Researcher: The target is a DUF1830 domain-containing protein from Leptolyngbyaceae: MNSLSTSVRSALTFGLCCYVNSTPQVQIARIANIENWYFERVVFPGQRLLFEAPDNAHLEIHTGAIASAVLTDTIACSSLKVKSSEG

The starting binder is a nanobody: QLQLQESGPGLVKPSETLSLTCTVSGGPVMTRNTDLGWIRQPPGKGLEWIGHIYSRGITFYNPSLENRVTISVDTSKNQFSLKLSSVTAADTAVYYCARNSGGYGRKSQGLFGYRGQGTLVTVSS

Predicted structure:
């Protein structure tokens, strides 16, 4: 096995994404479905989170107290894309 | 290992501008998928998000503060800063700078990323 066939030969397409925590609770936003790609943020109520992610990434939203937050949503990052600046 | 250190005056007079600088050592202040932020904790209260600046220069501020706050980055000094104008006693708090990055390499930096020790700023005549 071990042809590290370099699946890296296919380029990932990255997009600029924006997520807003519209709840009164602190959230943890996490991307865990992309190999060797780690992304995790605390997102305060009302905070906008701006980030670049591969088009096939999924943003998990964990809501509740930070030590006990539970997964409440999973969002395709392709659906969070912005065109350029906020507008 | 990145380290962040807040600096600035500990005492600010009402109506003046609070100005803080966060100096980053052990790595560049801004890389891809980096957000740089300021949070504060008033005495006896919880953490309050102030705002963030992202690698593309885009800023988002807490709506309750947005008319008075500016966050900026100086990559040549490896620093980012907070200016909060027209301060009152309600702005007395411990102020923390924070840096988060993602994408490559790190599974976890802690929930708040790299954070400074905090600096108390008192607004008083």
């Amino acid at each position: 096995m071990n042809s590290l066939s370099t699946s890296v030969r296919s380029a990932l397409t990255f997009g600029l994404c924006c997520y807003v925590n519209s709840t009164p609770q602190v959230q943890i936003a996490r991307i865990a479905n992309i190999e060797n790609w780690y992304f995790e943020r605390v997102v305060f109520p009302g905070q906008r989170l701006l980030f670049e992610a591969p088009d096939n990434a999924h943003l998990e939203i964990h809501t509740g107290a930070i030590a006990s937050a539970v997964l409440t949503d999973t969002i395709a990052c392709s659906s969070l894309k912005v065109k350029s600046s906020e507008g | 290992q990145l380290q962040l250190q807040e600096s600035g005056p500990g005492l600010v007079k009402p109506s003046e501008t609070l100005s803080l600088t966060c100096t980053v050592s052990g790595g560049p202040v801004m890389t891809r998928n980096t957000d740089l932020g300021w949070i504060r904790q008033p005495p006896g209260k919880g953490l309050e998000w102030i705002g963030h600046i992202y690698s593309r220069g885009i800023t988002f501020y807490n709506p309750s503060l947005e008319n008075r706050v500016t966050i900026s980055v100086d990559t040549s000094k490896n620093q980012f800063s907070l200016k909060l104008s027209s301060v009152t006693a309600a702005d007395t708090a411990v102020y923390y700078c924070a840096r988060n990055s993602g994408g490559y390499g790190r599974k976890s930096q802690g929930l708040f990323g790299y954070r400074g020790q905090g600096t108390l700023v008192t607004v008083s005549s």

How does it sit on the target?

Modeller: All structures and outcomes here are predictions, with no experiment behind them. Numbering is sequential along each chain, not by an antibody scheme.

The nanobody lies mostly against the target's strands. In CDR1, Arg32 and Asp35 form salt bridges with target Glu52 and Arg41, respectively. CDR2 covers target Gln47, Arg48 and Leu50, while CDR3 reaches from target Tyr38 to Val42 and on to Ile28 and Ile66. Framework residues Ile39 and Trp49 rest against Phe44 in a target loop.

Researcher: The first trial swaps binder Asn33 to Arg. The asparagine lies against target Glu52 and hydrogen-bonds to its backbone. What happens?

Modeller: The swap is predicted to be neutral, so the starting design remains the parent sequence, the best so far on which each trial builds. Arg33 trades the hydrogen bond for a salt bridge with Glu52, and binder Gly103 loses its backbone bond to target Tyr38. Gains and losses may cancel.

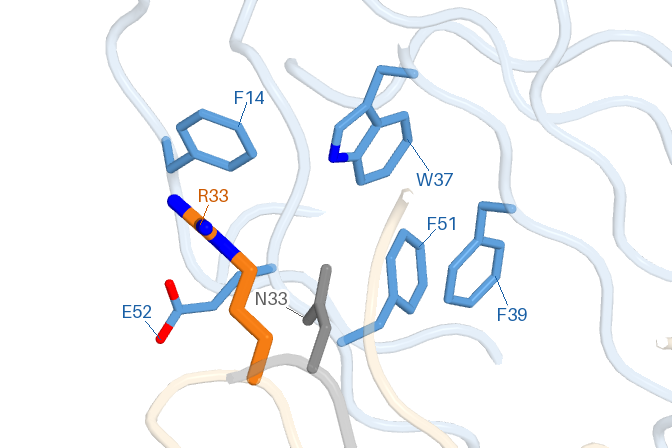
Binder Asn33 to Arg, with the old side chain gray, the new one orange, and target residues including Trp37 and Glu52 blue. In every panel, a dashed line is a polar contact in that particular model; some don't hold up in repeat predictions, and the text doesn't count them.

Researcher: What about binder Asp35 to Arg, replacing the partner of target Arg41?

Modeller: That is predicted to be strongly deleterious. The variant cannot be placed reliably on the target, plausibly because two positive charges now face each other where a salt bridge was.

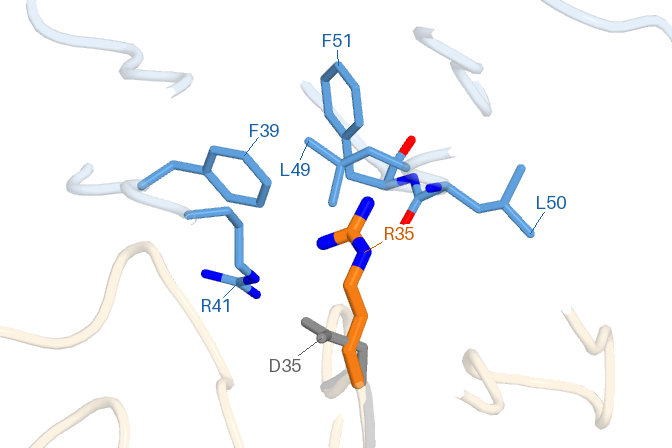
Binder Asp35 to Arg, overlaid on the parent's pose near target Phe39, Arg41 and Leu49.

Researcher: Next come binder Asn33 to Tyr, beside target Glu52, and binder Arg106 to His, which only grazes target Tyr38.

Modeller: Together they are predicted to be neutral. Tyr33 lies against target Trp37 and Glu52 without the old hydrogen bond, His106 stays peripheral, and binder Tyr104 reaches target Asn36. The added packing may just offset the missing bond.

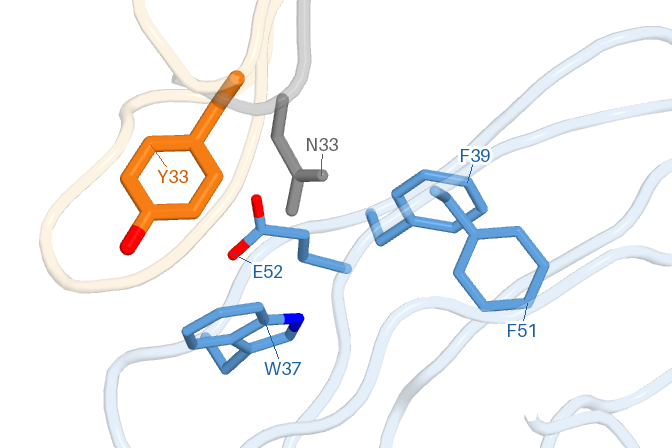
Binder Asn33 to Tyr beside target Trp37, Phe39, Phe51 and Glu52.

Researcher: In CDR3, Leu111 touches target Ile28, Glu40, Val42 and Ile66. How does Leu111 to Pro fare?

Modeller: It is predicted to be beneficial and enters the parent sequence. Pro111 gives up Ile66 but keeps the other contacts and adds a backbone-to-backbone hydrogen bond with Val42. Binder Ser108 also bonds to target Glu40, and binder Tyr104 meets target Asn36. Proline restricts the backbone, which may hold the loop in a shape that suits this strand.

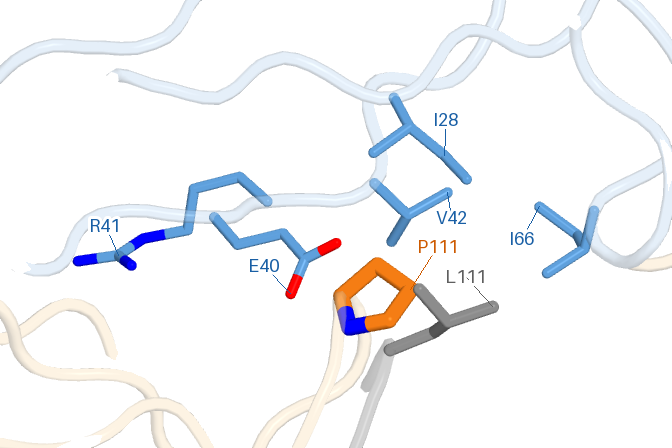
Binder Leu111 to Pro among target Ile28, Glu40, Val42 and Ile66.

Researcher: Now binder Tyr54 to Trp comes with Arg106 to Ala. In this parent, the tyrosine rests on target Leu50 and Phe51, and the arginine brushes target Tyr38.

Modeller: The pair is predicted to be beneficial, and both swaps are carried forward. Trp54 covers target Leu16 and Leu50 and hydrogen-bonds to the Leu50 backbone. Ala106 hardly engages, and binder Lys107 leaves target Tyr38. The larger ring probably suits this hydrophobic patch, though the two swaps' effects cannot be separated.

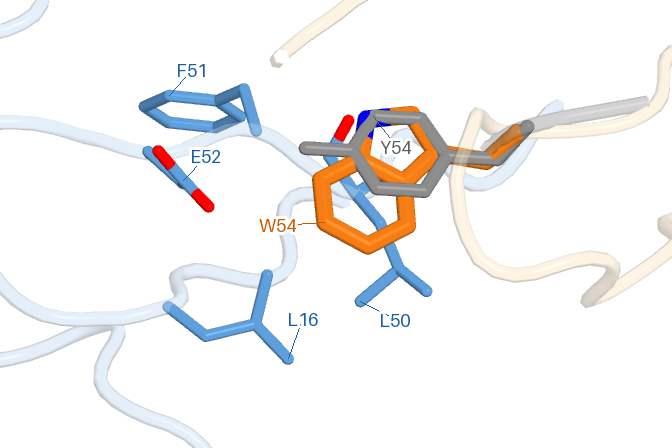
Binder Tyr54 to Trp with target Leu16, Leu50, Phe51 and Glu52.

Researcher: What of binder Arg32 to Gly with His52 to Arg? Arg32 pairs with target Glu52, while His52 hydrogen-bonds to target Gln47 and the backbone of target Arg48.

Modeller: The predicted effect is strongly deleterious, and no dependable pose emerges. One swap removes a salt bridge, and the other puts a long, positive side chain near target Arg41 and Arg48. Either could be responsible.

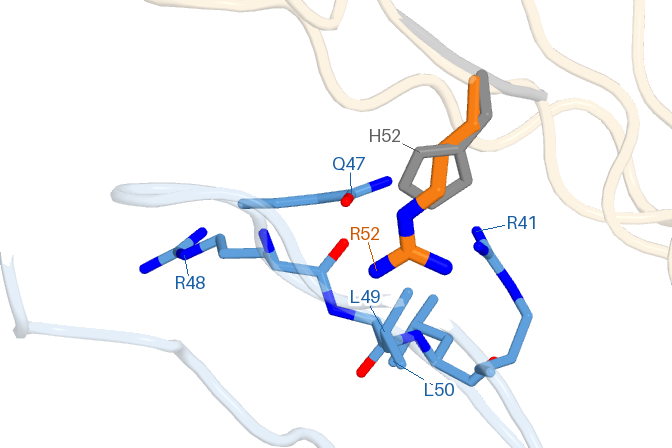
Binder His52 to Arg, overlaid on the parent's pose near target Arg41, Gln47 and Arg48.

Researcher: Binder Gly110 only skims target Glu40. What does Gly110 to Leu do?

Modeller: It is predicted to be deleterious. Leu110 finds no lasting partner, and its neighbour Pro111 loses target Ile28 and Glu40. Although binder Asn33 and Ser101 gain backbone bonds to target Arg41, a side chain here seems to disturb how CDR3 sits.

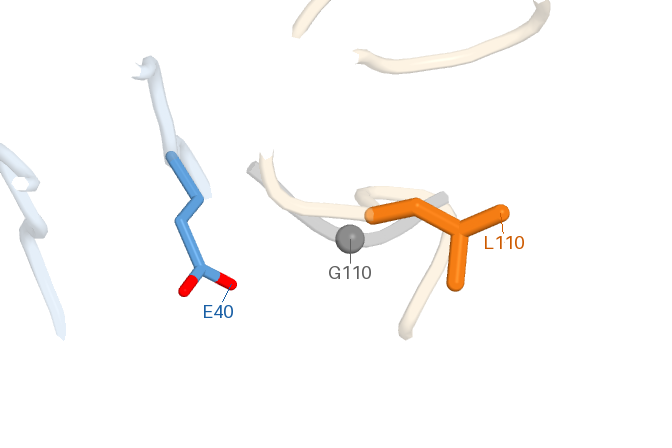
Binder Gly110 to Leu near target Glu40.

Researcher: Suppose binder Asp35 to Glu is combined with Tyr104 to Arg. The aspartate pairs with target Arg41, and the tyrosine lies on target Asn36 and Trp37.

Modeller: That combination is predicted to be deleterious. Glu35 keeps the salt bridge, while Arg104 retains Trp37 but loses Asn36. The cost could come from the missing aromatic ring, the longer acid, or both.

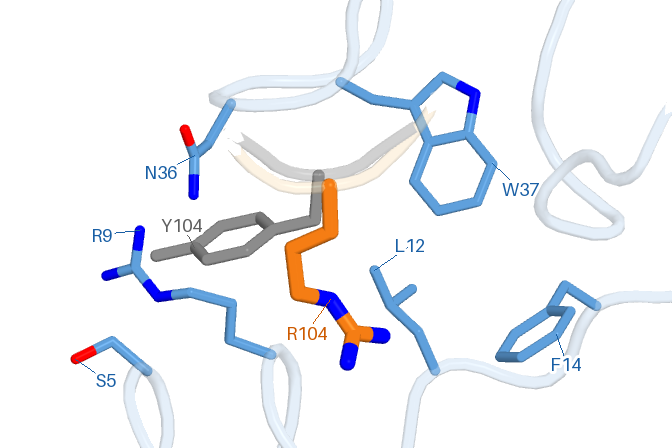
Binder Tyr104 to Arg with target residues including Phe14, Asn36 and Trp37.

Researcher: And binder Pro111 to Asn? The proline contacts target Ile28, Glu40 and Val42, with a backbone bond to the last.

Modeller: A deleterious effect is predicted. Asn111 touches target Val42 and Ile66 but loses Ile28, Glu40 and the backbone bond. A short polar amide is probably a poor match for this largely hydrophobic patch.

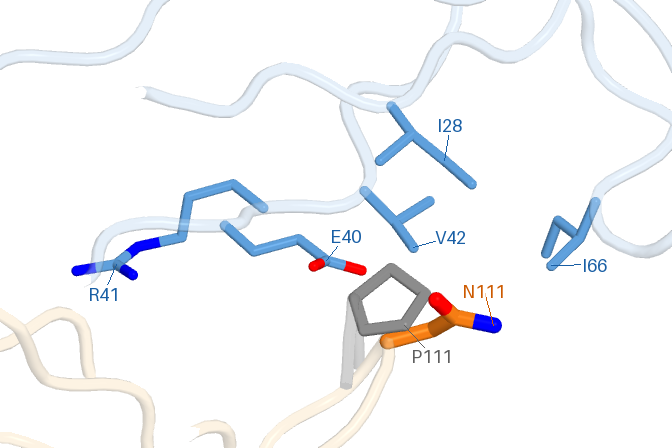
Binder Pro111 to Asn among target Ile28, Glu40, Val42 and Ile66.

Researcher: The next trial changes that same proline, Pro111 to Lys, along with binder Arg56 to Tyr. Arg56 has no stable target contact in this parent.

Modeller: These are predicted to be neutral, so neither is kept. Tyr56 hydrogen-bonds to target Glu52. Lys111 touches target Ile28, Glu40 and Ile66 and preserves the backbone bond to Val42. Its long carbon chain may supply packing that asparagine cannot, though Tyr56 could be masking a cost.

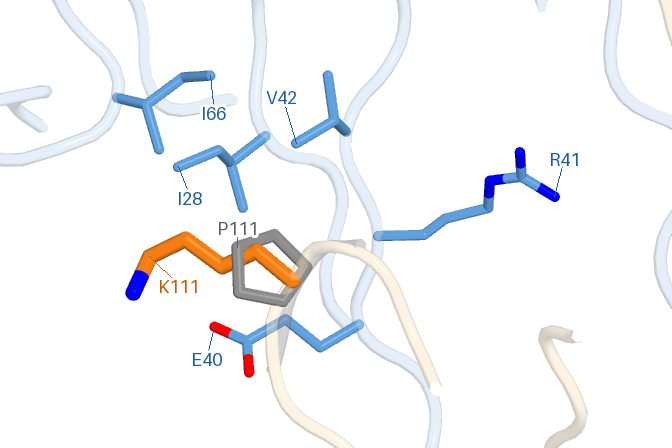
Binder Pro111 to Lys among target Ile28, Glu40, Val42 and Ile66.

Researcher: Back at the binder glycine that skims target Glu40, how does Gly110 to Trp turn out?

Modeller: It is predicted to be deleterious. Trp110 makes no consistent contact, and binder Pro111 loses target Ile28, Glu40 and its backbone bond to Val42. Leucine and tryptophan both unseat the same neighbour, suggesting that the loop needs glycine's small size or backbone freedom.

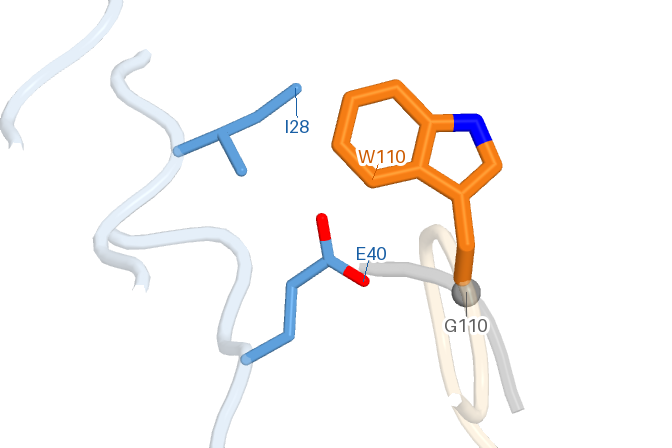
Binder Gly110 to Trp near target Ile28 and Glu40.

Researcher: What about binder Asp35 to Gly with Arg56 to Ser? Only the aspartate has a steady partner, target Arg41.

Modeller: The prediction is strongly deleterious, and the binder adopts a different pose. Neither new residue holds on to the target. Losing the salt bridge is the likelier cause, in keeping with the earlier arginine at position 35, but this trial does not isolate it.

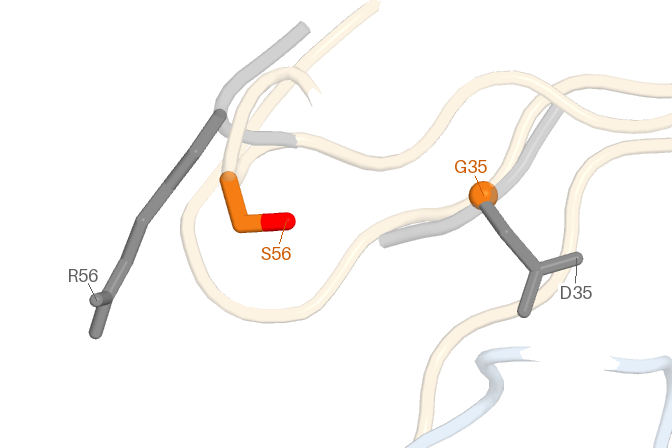
Binder Asp35 to Gly and Arg56 to Ser, with the parent overlaid on the variant's pose.

Researcher: Binder Ser101 has no lasting target contact in the parent sequence. What does Ser101 to Arg give?

Modeller: This swap is predicted to be beneficial and joins the parent sequence. Arg101 only brushes target Tyr38, so its own contacts do not explain the gain. Binder Tyr104 now reaches target Phe14, and binder Ser108 leans on target Tyr38, suggesting an indirect effect on the loop's shape.

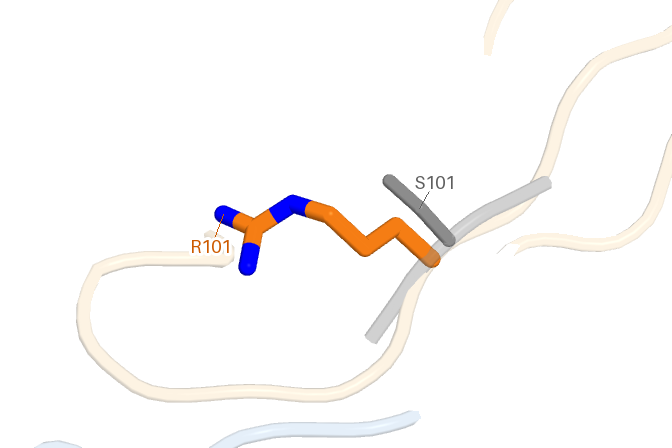
Close-up of binder Ser101 to Arg.

Researcher: Next are binder His52 to Asn and Tyr104 to Ile. The histidine bonds to target Gln47 and Arg48, and the tyrosine touches target Phe14, Asn36 and Trp37.

Modeller: Together they are predicted to be deleterious. Asn52 keeps only the hydrogen bond to Gln47, and Ile104 meets target Leu12 in place of the tyrosine's partners. Both swaps remove a ring and some of its contacts, so either may contribute.

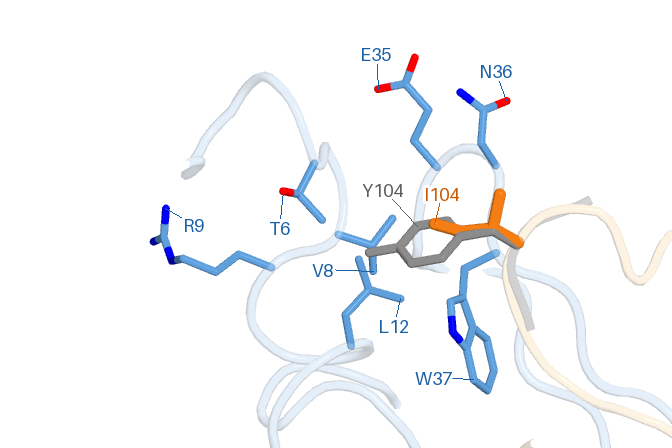
Binder Tyr104 to Ile with target residues including Leu12, Asn36 and Trp37.

Researcher: In CDR2, Phe60 lies over target Arg48 and Leu50. How does Phe60 to Gln compare?

Modeller: It is predicted to be neutral, and the parent keeps phenylalanine. Gln60 leaves Leu50 but contacts target Gln47 and Arg48, hydrogen-bonding to the latter's backbone. A polar bond apparently makes up for the lost hydrophobic contact.

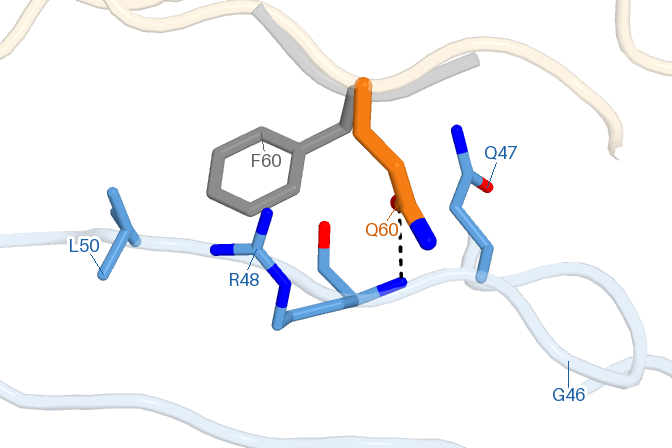
Binder Phe60 to Gln beside target Gly46, Gln47, Arg48 and Leu50.

Researcher: What if binder Trp54 to Tyr and Pro111 to Leu restore those starting residues? Trp54 now spans target Leu16, Leu50, Phe51 and Glu52, and Pro111 sits on target Ile28, Glu40 and Val42.

Modeller: The double reversal is predicted to be strongly deleterious. Tyr54 touches only Leu50, without the backbone bond. Leu111 keeps the proline's contacts, including the Val42 bond, so that bond does not require proline. However, binder Ser108 loses its bond to target Glu40, and binder Tyr104 leaves target Phe14. Reduced CDR2 packing and a looser CDR3 may both contribute.

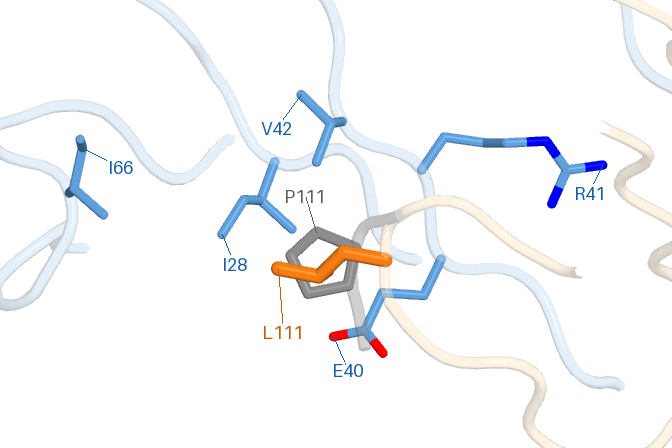
Binder Pro111 to Leu among target Ile28, Glu40, Val42 and Ile66.

Researcher: Binder Gly103 pairs backbone to backbone with target Tyr38. What follows from Gly103 to Ile?

Modeller: The swap is predicted to be deleterious. The backbone bond survives, and only binder Ser108's contact with Tyr38 is lost, so the contacts explain little. A branched side chain may strain a conformation that glycine adopts easily.

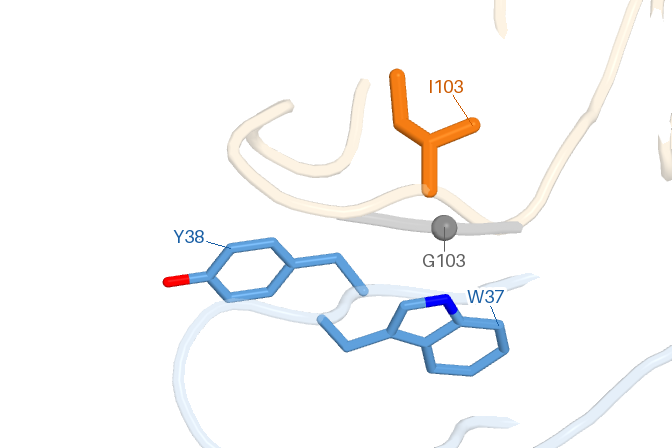
Binder Gly103 to Ile beside target Trp37 and Tyr38.

Researcher: Its neighbour in the binder, Gly102, lightly touches target Trp37, Tyr38 and Phe39. What about Gly102 to Asp?

Modeller: That is predicted to be strongly deleterious, even though Asp102 contacts Phe39 and forms a salt bridge with target Arg41. Binder Trp54 loses target Glu52, which hardly accounts for so large a drop. Crowding, or the cost of burying a charge, may outweigh the new bridge.

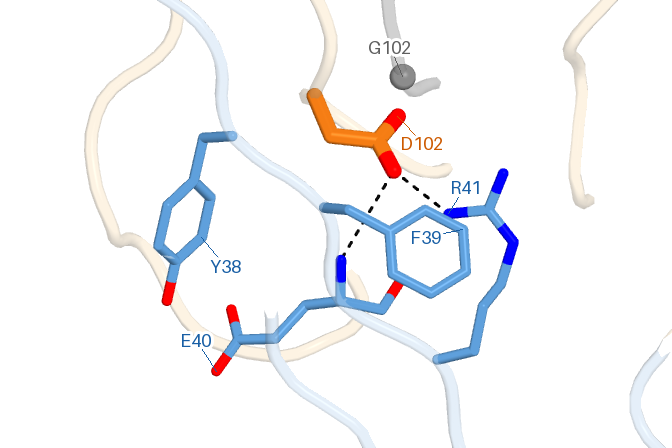
Binder Gly102 to Asp near target Tyr38, Phe39 and Arg41, with the parent overlaid on the variant's pose.

Researcher: And binder Tyr104 to Gly, where the ring meets target Phe14, Asn36 and Trp37?

Modeller: A strongly deleterious effect is predicted. Gly104 makes only glancing contacts. Nearby binder glycines gain backbone bonds, but binder Trp54 loses target Phe51 and its bond to Leu50. The ring probably helps position the binder as well as supplying its own packing.

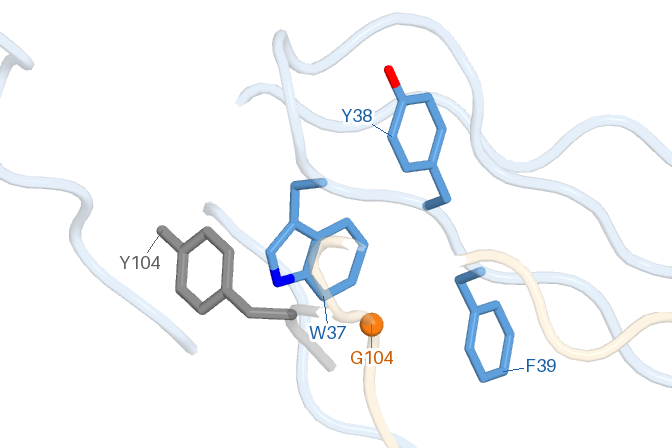
Binder Tyr104 to Gly near target Trp37, Tyr38 and Phe39, with the parent overlaid on the variant's pose.

Researcher: Which design comes out best overall?

Modeller: The one carrying Tyr54 to Trp, Ser101 to Arg, Arg106 to Ala and Leu111 to Pro. It is predicted to be far better than the start, with a confidently modelled interface.

Its sequence is: QLQLQESGPGLVKPSETLSLTCTVSGGPVMTRNTDLGWIRQPPGKGLEWIGHIWSRGITFYNPSLENRVTISVDTSKNQFSLKLSSVTAADTAVYYCARNRGGYGAKSQGPFGYRGQGTLVTVSS

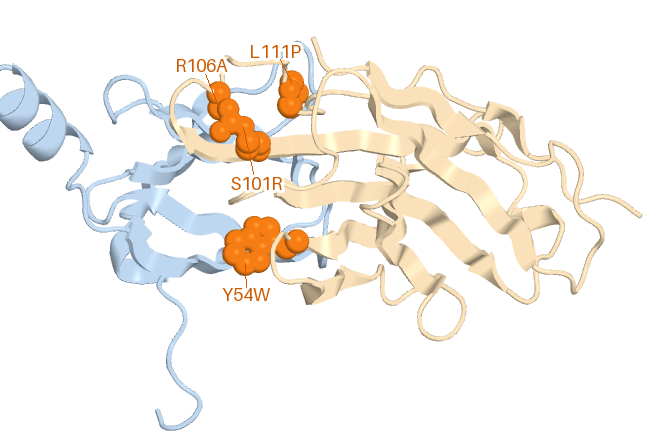
The whole final complex, with the target pale blue, the binder pale orange, and side chains that differ from the start as orange spheres.

Researcher: What does this target want from a binder?

Modeller: The predictions favor an acid at binder position 35 facing target Arg41, with aspartate the best supported. They also favor aromatic rings at two sites: binder Trp54 over target Leu16 and Leu50, and binder Tyr104 against target Phe14, Asn36 and Trp37. Binder Arg32 and His52 supply polar contacts to target Glu52 and Gln47, respectively, though the evidence for them, as for Trp54, comes from paired swaps. The framework's hydrophobic contact with target Phe44 remains, but no trial probes it.

In CDR3, the predictions favor a loop that lies closely along the target strand, with backbone bonds to target Tyr38 and Val42. Proline suits binder position 111, and arginine at 101 seems to help indirectly. Binder positions 33 and 60 tolerate some change.

They argue against a positive charge at binder position 35, removing the ring at 104, a short polar residue at 111, an acid at 102, and bulk at 103 or 110. Those three glycines look like room for new contacts, yet every replacement tried is predicted to be deleterious.